# A minibinder against Peptidase S14

The surface this binder covers on Peptidase S14, from Alphaproteobacteria, is an extended strand and the helix that follows it, with hydrophobic side chains flanked by charged ones. All structures and binding outcomes here come from computation, and none is measured.

Target sequence: MAQKNQPDQDTRNEVLTSPQLRLVGAVDEAMYAEFRNQLAAAPTDGPLTIAITTLGGNPEIARAMAADIRLISETGRTLYFLGKAAVYSAGATFMAGFPIKHRFMTEGASLLLHERQITRTINLSGPLRSCTAQLKAALNEIEHSITIEEEGFREIVDGSDVAFEELRDKAPDNWYITCDEAAERKLIAGVI

Starting binder, 63 residues: MSSVEEMVELLRLLLPLLEEMEREDPDGTADMTIKFRSDDDDGFEVRASFKSGDDVYDFTITR

Predicted complex (target, then binder):
Amino acid sequence: MAQKNQPDQDTRNEVLTSPQLRLVGAVDEAMYAEFRNQLAAAPTDGPLTIAITTLGGNPEIARAMAADIRLISETGRTLYFLGKAAVYSAGATFMAGFPIKHRFMTEGASLLLHERQITRTINLSGPLRSCTAQLKAALNEIEHSITIEEEGFREIVDGSDVAFEELRDKAPDNWYITCDEAAERKLIAGVI
Amino acid sequence: MSSVEEMVELLRLLLPLLEEMEREDPDGTADMTIKFRSDDDDGFEVRASFKSGDDVYDFTITR
Repeated sequence: MAQKNQPDQDTRNEVLTSPQLRLVGAVDEAMYAEFRNQLAAAPTDGPLTIAITTLGGNPEIARAMAADIRLISETGRTLYFLGKAAVYSAGATFMAGFPIKHRFMTEGASLLLHERQITRTINLSGPLRSCTAQLKAALNEIEHSITIEEEGFREIVDGSDVAFEELRDKAPDNWYITCDEAAERKLIAGVI
Repeated sequence: MSSVEEMVELLRLLLPLLEEMEREDPDGTADMTIKFRSDDDDGFEVRASFKSGDDVYDFTITR
């Protein structure tokens, strides 16, 4: 039948303070492998807490990890996010894979939300038809990257008190958000 | 408007120009370098050279 809210709350707090997965470092292929390894070793039933401390990394790896969170959550399993100390850049992209009610941060921790850096040199030379085609291809690639970034931004803030426009306006200047502000703005459910 | 959005807008304006130049001279050529950074540096730089017959058109845009 229905679970009692009081025991579920106490159990949730114990799960949050005893994370079953602990990820530290750059968001890269090594972190993703470690995430998969720890997930495989974790209990197969019940809620899991994934703790992470990261100064950032590869946003595409973060998106892949976030997709795994969504796929597992669709099976009905409860997954909690616990940001410890720093959840920067790609770390926030990973956090976006969790619904806000499952996002937590430790006291003293902070988020960094910032715009992807795009550095590109495009050299076109030759017949105009070839240069036109190459320019079209480059534009499609750049616009796709922008679309993906904006989708990620929306996923971070959807359901919170932070408008997409505010994030977009502040991200180019590196927006550091304390855990207390993140909780107040409903980007996370709480601070522990 | 971010420098990425400004760069995309400029490049989208260049497309119809290249297409018109191709229509006017199918044997025409171009030499174009686009440097872009989306951080707090210069933003972007476009250097372009278009050649049609004996005519050469050069421009540079820096933000």

The binder's first strand pairs with the target backbone from Ile118 to Gly126. Its helix lies against target Leu135, Leu139 and Ile142, while binder Arg12, Glu19 and Glu22 form salt bridges to target Glu143, Lys136 and Arg129, respectively. Each round mutates the running best, initially this design.

## Round 1

Do glutamine in place of Ala30 and serine in place of Arg37 push affinity up or down? Down, by prediction. Gln30 keeps its backbone bond to target Gly126 and reaches Leu128, while Ser37 trades packing on target Thr119 for a hydrogen bond. Binder Glu22 loses its salt bridge, which may outweigh those gains.

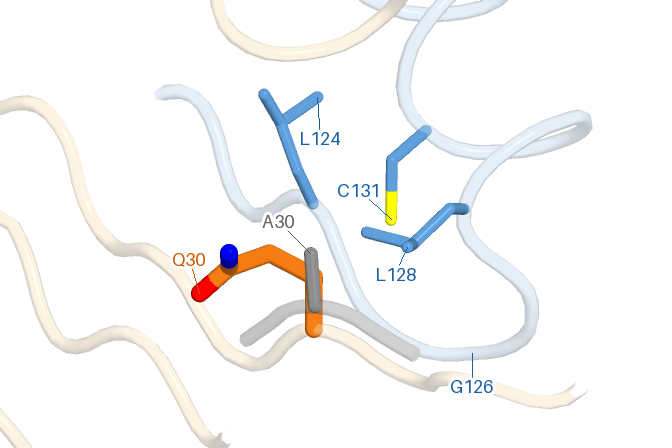
Glutamine in place of Ala30 near target Gly126, Leu128 and Cys131, with the old side chain gray, the new one orange and target residues blue. Each close-up shows one of several predicted models, with close polar atoms joined by dashes; some don't hold up in repeat predictions, and the text doesn't count them.

## Round 2

Are isoleucine in place of Ser2, glutamine in place of Arg12 and tyrosine in place of Leu18 harmful or helpful? Very harmful, apparently: the prediction no longer places the binder reliably. Glutamine cannot keep Arg12's salt bridge, and tyrosine may be too bulky where Leu18 skims target Leu128, Thr132 and Leu135. The blame cannot be assigned to one mutation.

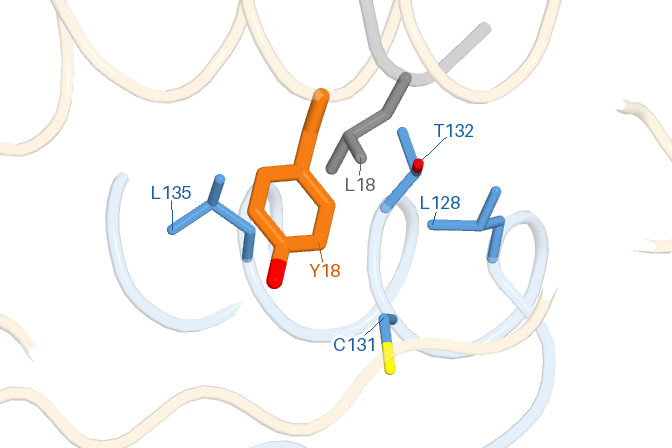
Tyrosine in place of Leu18 beside target Leu128, Thr132 and Leu135.

## Round 3

How would histidine in place of both Ser2 and Ser38, with valine in place of Asp31, change engagement with the target? Predicted engagement weakens. Positions 2 and 31 contribute little contact before or after. Ser38, however, hydrogen-bonds to the backbone of target Ile118, which His38 only grazes, so a loosened end of the strand pairing is a plausible cause.

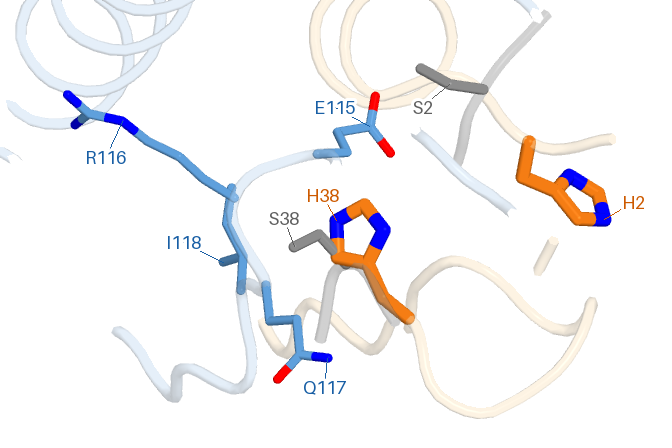
Histidine in place of Ser38 and Ser2, with target Glu115 through Ile118.

## Round 4

May I ask whether proline in place of Leu18, aspartate in place of Thr29 and valine in place of Ala30 reduce the binder's hold? Yes, the predicted hold falls sharply, and no dependable bound arrangement emerges. Thr29 and Ala30 normally sit against target Gly126, Pro127 and Cys131. Proline disrupts helices, making position 18 a suspect, though all three change together.

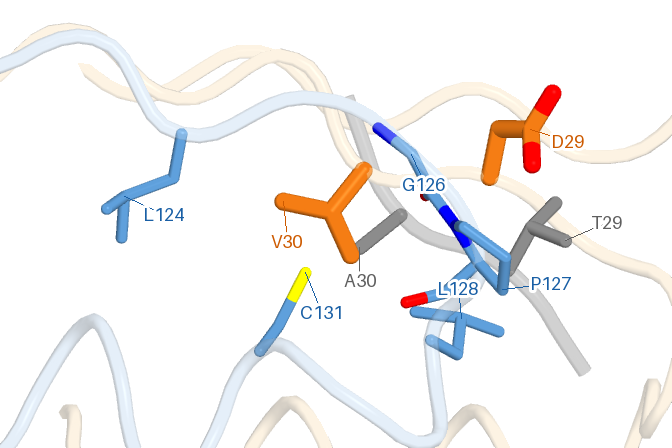
Valine in place of Ala30 and aspartate in place of Thr29 near target Gly126, Pro127 and Cys131.

## Round 5

Which way does threonine in place of Leu18, alone, push affinity? Neither direction, the prediction suggests. Both side chains only brush target Leu128, Thr132 and Leu135, so this position seems to tolerate something smaller. The starting design remains the running best.

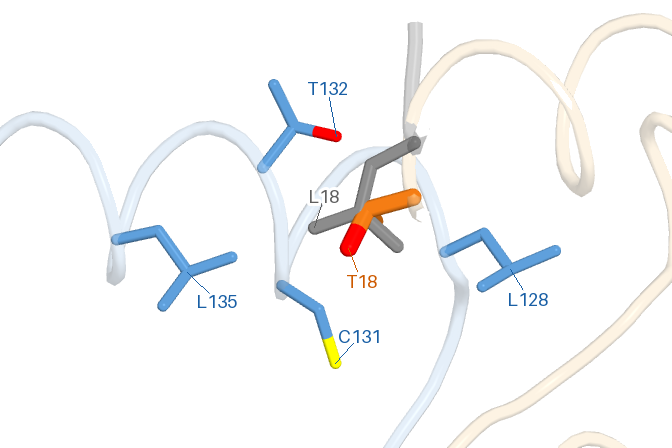
Threonine in place of Leu18 beside target Leu128, Thr132 and Leu135.

## Round 6

Do aspartate in place of Glu19, phenylalanine in place of Ile34 and isoleucine in place of Phe50 harm or help? Neither, as modelled, and they are not kept. The shorter Asp19 loses the salt bridge to target Lys136. Meanwhile Phe34 packs against target Ile122 and Leu135, and Ile50 against target Leu128, so gains may offset the loss.

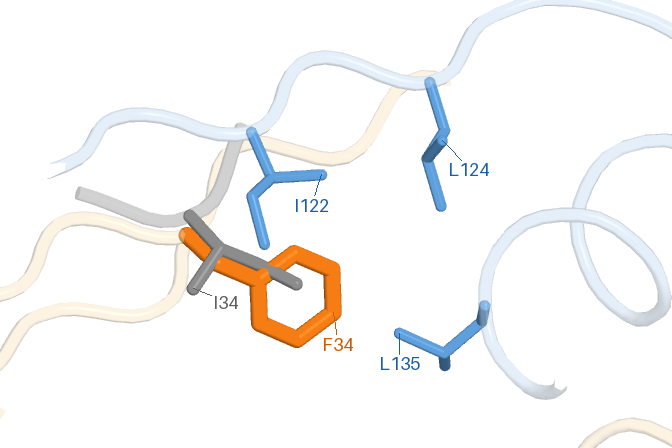
Phenylalanine in place of Ile34 near target Ile122, Leu124 and Leu135.

## Round 7

How does isoleucine in place of Leu15 change engagement? It strengthens predicted engagement and enters the running best. Both helix residues rest on target Leu135 and Lys136, so the contacts do not explain the gain. Perhaps branching nearer the backbone fits this hydrophobic surface better.

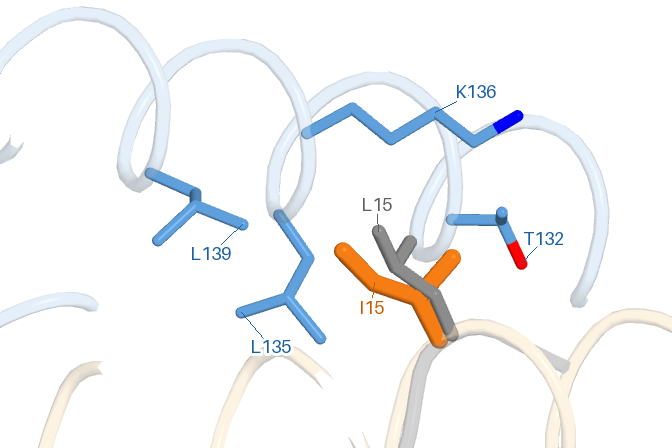
Isoleucine in place of Leu15 facing target Leu135, Lys136 and Leu139.

## Round 8

Do proline in place of Gly28, glutamate in place of Arg37 and serine in place of Asp39 loosen the hold? Yes, the computed hold is reduced. Pro28 keeps the loop's backbone bond to target Leu128 and adds packing there, while positions 37 and 39 stay peripheral. Binder Glu19 slips off target Thr132. The contacts give no clear cause, though proline might strain a turn suited to glycine.

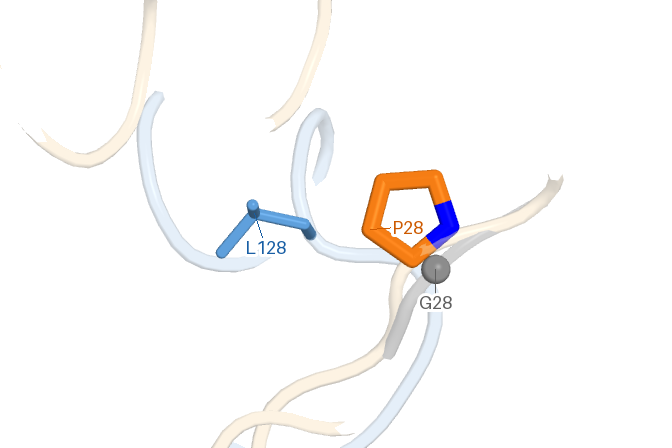
Proline in place of Gly28 beside target Leu128.

## Round 9

Would you expect alanine in place of Ser3, phenylalanine in place of Met7 and valine in place of Ala30 to move affinity up or down? Up, says the prediction, and all three join the running best. Ala3 makes no lasting contact, and Phe7 takes over methionine's packing on target Ile142. Val30 keeps its contacts with target Gly126 and Cys131 and adds Leu128, while binder Asp31 gains a hydrogen bond to target Ser125. Fuller hydrophobic packing may help, but the credit is shared. Evidently valine need not cause the collapse seen in round 4.

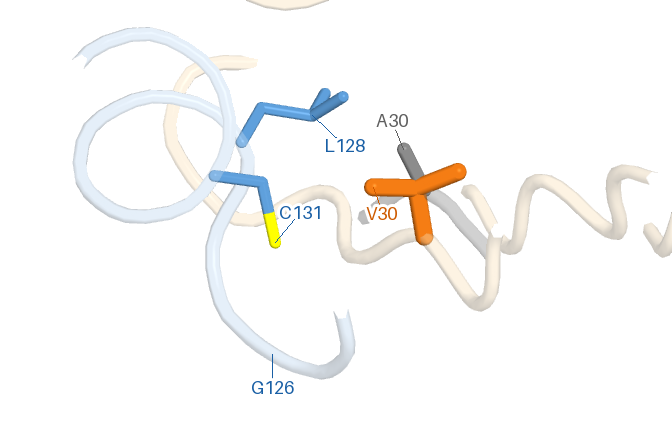
Valine in place of Ala30 against target Gly126, Leu128 and Cys131.

## Round 10

Is glutamine in place of Val30 harmful or helpful? Harmful to predicted binding. Gln30 retains valine's contacts and even adds a hydrogen bond to the backbone of target Leu124, though binder Leu18 leaves target Thr132. Together with round 1, this suggests that a long polar side chain is ill suited to the nonpolar patch at target Leu128 and Cys131.

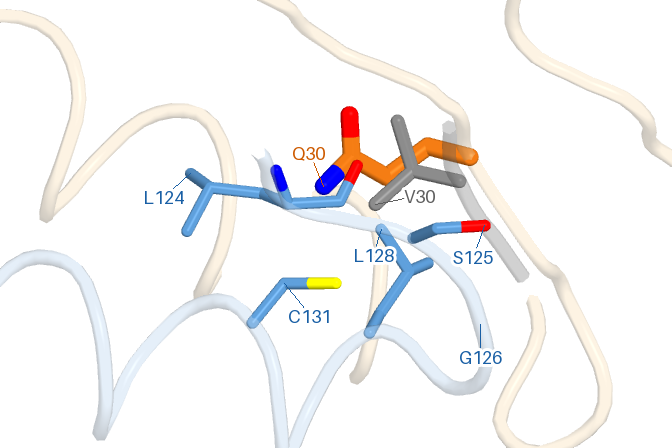
Glutamine in place of Val30 near target Leu124, Leu128 and Cys131.

## Round 11

What does proline in place of Asp25 do to engagement? It greatly weakens it in the model. Asp25, in the loop after the helix, hardly meets target Leu128, and Pro25 has no stable contact. Yet binder Glu22 gives up its salt bridge to target Arg129 and hydrogen-bonds to Thr132 instead. Proline probably reshapes the loop, disturbing the interface indirectly.

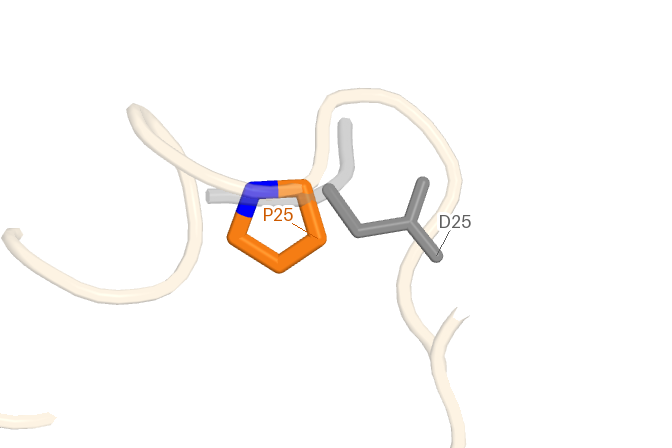
Proline in place of Asp25, with no target residue near enough to draw.

## Round 12

Does asparagine in place of Arg12 reduce the hold? No, the predicted hold is about the same, and arginine stays. The salt bridge to target Glu143 and packing on Leu139 disappear, but binder Ile15 now reaches target Leu139, perhaps compensating. Losing this bridge therefore seems insufficient to explain round 2.

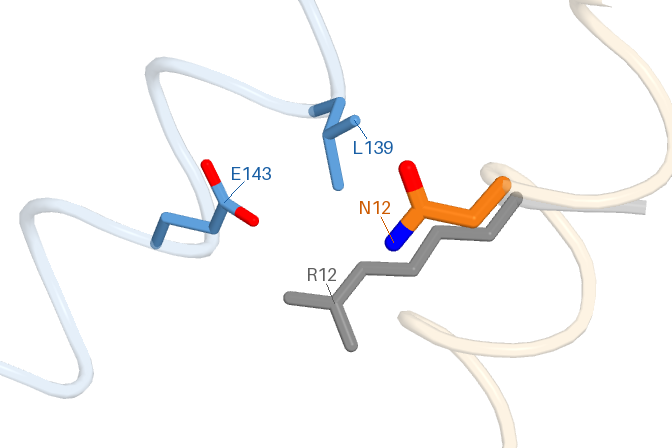
Asparagine in place of Arg12 near target Leu139 and Glu143.

## Round 13

In your view, do glycine in place of Val4 and alanine in place of Val8 send affinity up or down? Up, as computed, and both enter the running best. Val4's packing on target Ile118 and Ile146 fades, as does Val8's on target Leu139. In exchange, binder Phe7 reaches target Ile118, and binder Glu5 reaches target Ile146 despite approaching the like charge of Glu150. Smaller side chains may let the helix settle closer.

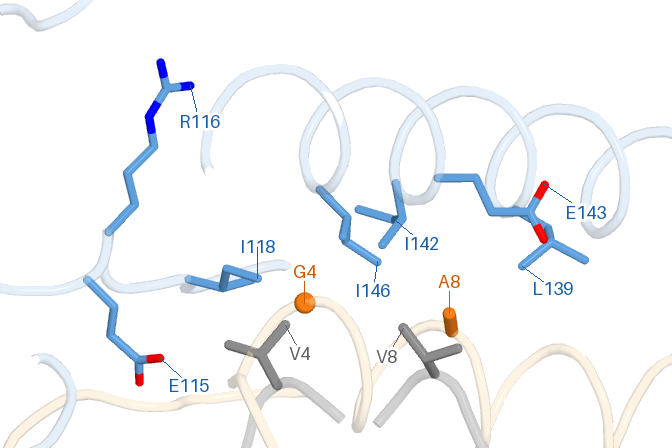
Glycine in place of Val4 and alanine in place of Val8 near target Ile118, Leu139, Ile142 and Ile146.

## Round 14

Does alanine in place of Met21 harm or help? Neither, according to the model, so methionine stays. Alanine still packs against target Leu128, suggesting that a long side chain is unnecessary at this end of the helix.

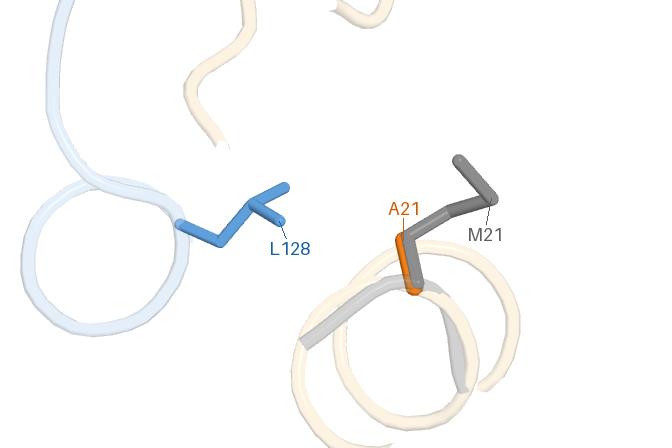
Alanine in place of Met21 beside target Leu128.

## Round 15

How would tyrosine in place of both Glu22 and Met32, with glutamate in place of Lys35, change engagement? Predicted engagement becomes far weaker. Tyr22 still lies against target Arg129 but cannot form the salt bridge. Tyr32 keeps methionine's contacts with target Leu124, and position 35 stays marginal. Binder Phe7, Asp31 and Ile34 also lose contacts, so both the missing charge and crowding along the strand could contribute.

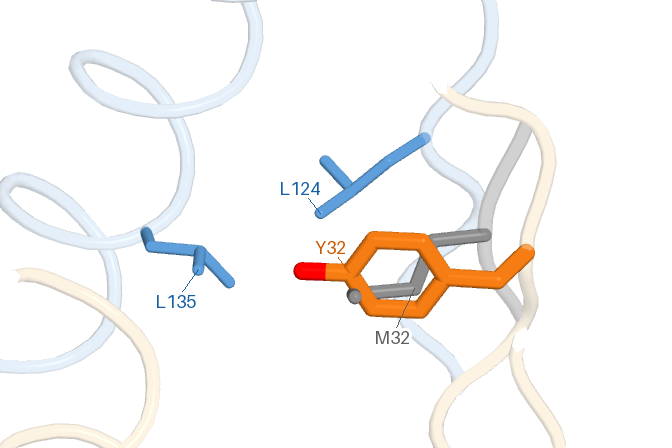
Tyrosine in place of Met32 near target Leu124 and Leu135.

## The final design

The overall best comes from round 13 and carries Ala3, Gly4, Phe7, Ala8, Ile15 and Val30. Its interface is confidently modelled, and its predicted binding is far better than the start's.

Final sequence: MSAGEEFAELLRLLIPLLEEMEREDPDGTVDMTIKFRSDDDDGFEVRASFKSGDDVYDFTITR

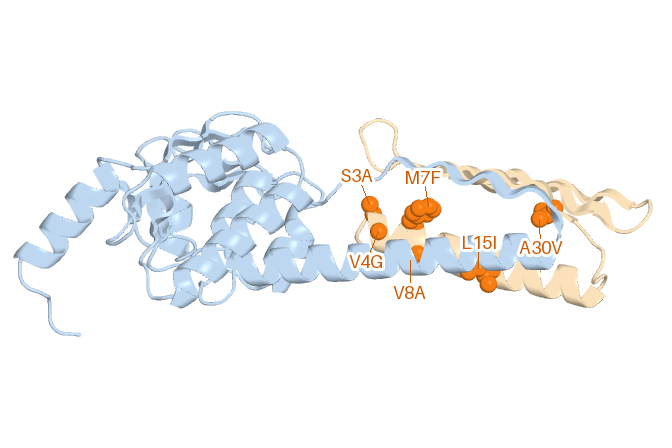
The final complex, with the target pale blue, the binder pale orange and side chains differing from the start as orange spheres.

## What this target wants

The predictions favor continuous backbone pairing, from binder Gly28 at target Leu128 to binder Ser38 at target Ile118, with compact, nonpolar valine at position 30. Along the helix, they favor hydrophobic Phe7, Leu11 and Ile15 against target Ile142, Leu139 and Leu135, with small residues at positions 4 and 8, tested only as a pair.

They also favor keeping binder Glu22 paired with target Arg129. Every modelled loss of that bridge accompanies a setback, though never as the only change, whereas the bridges from binder Arg12 and Glu19 appear more expendable.

The predictions argue against glutamine at binder position 30 and proline at 25. Proline at 18 or 28, tyrosine at 18, 22 or 32, and histidine at 38 also warrant caution, though each appears only alongside other mutations.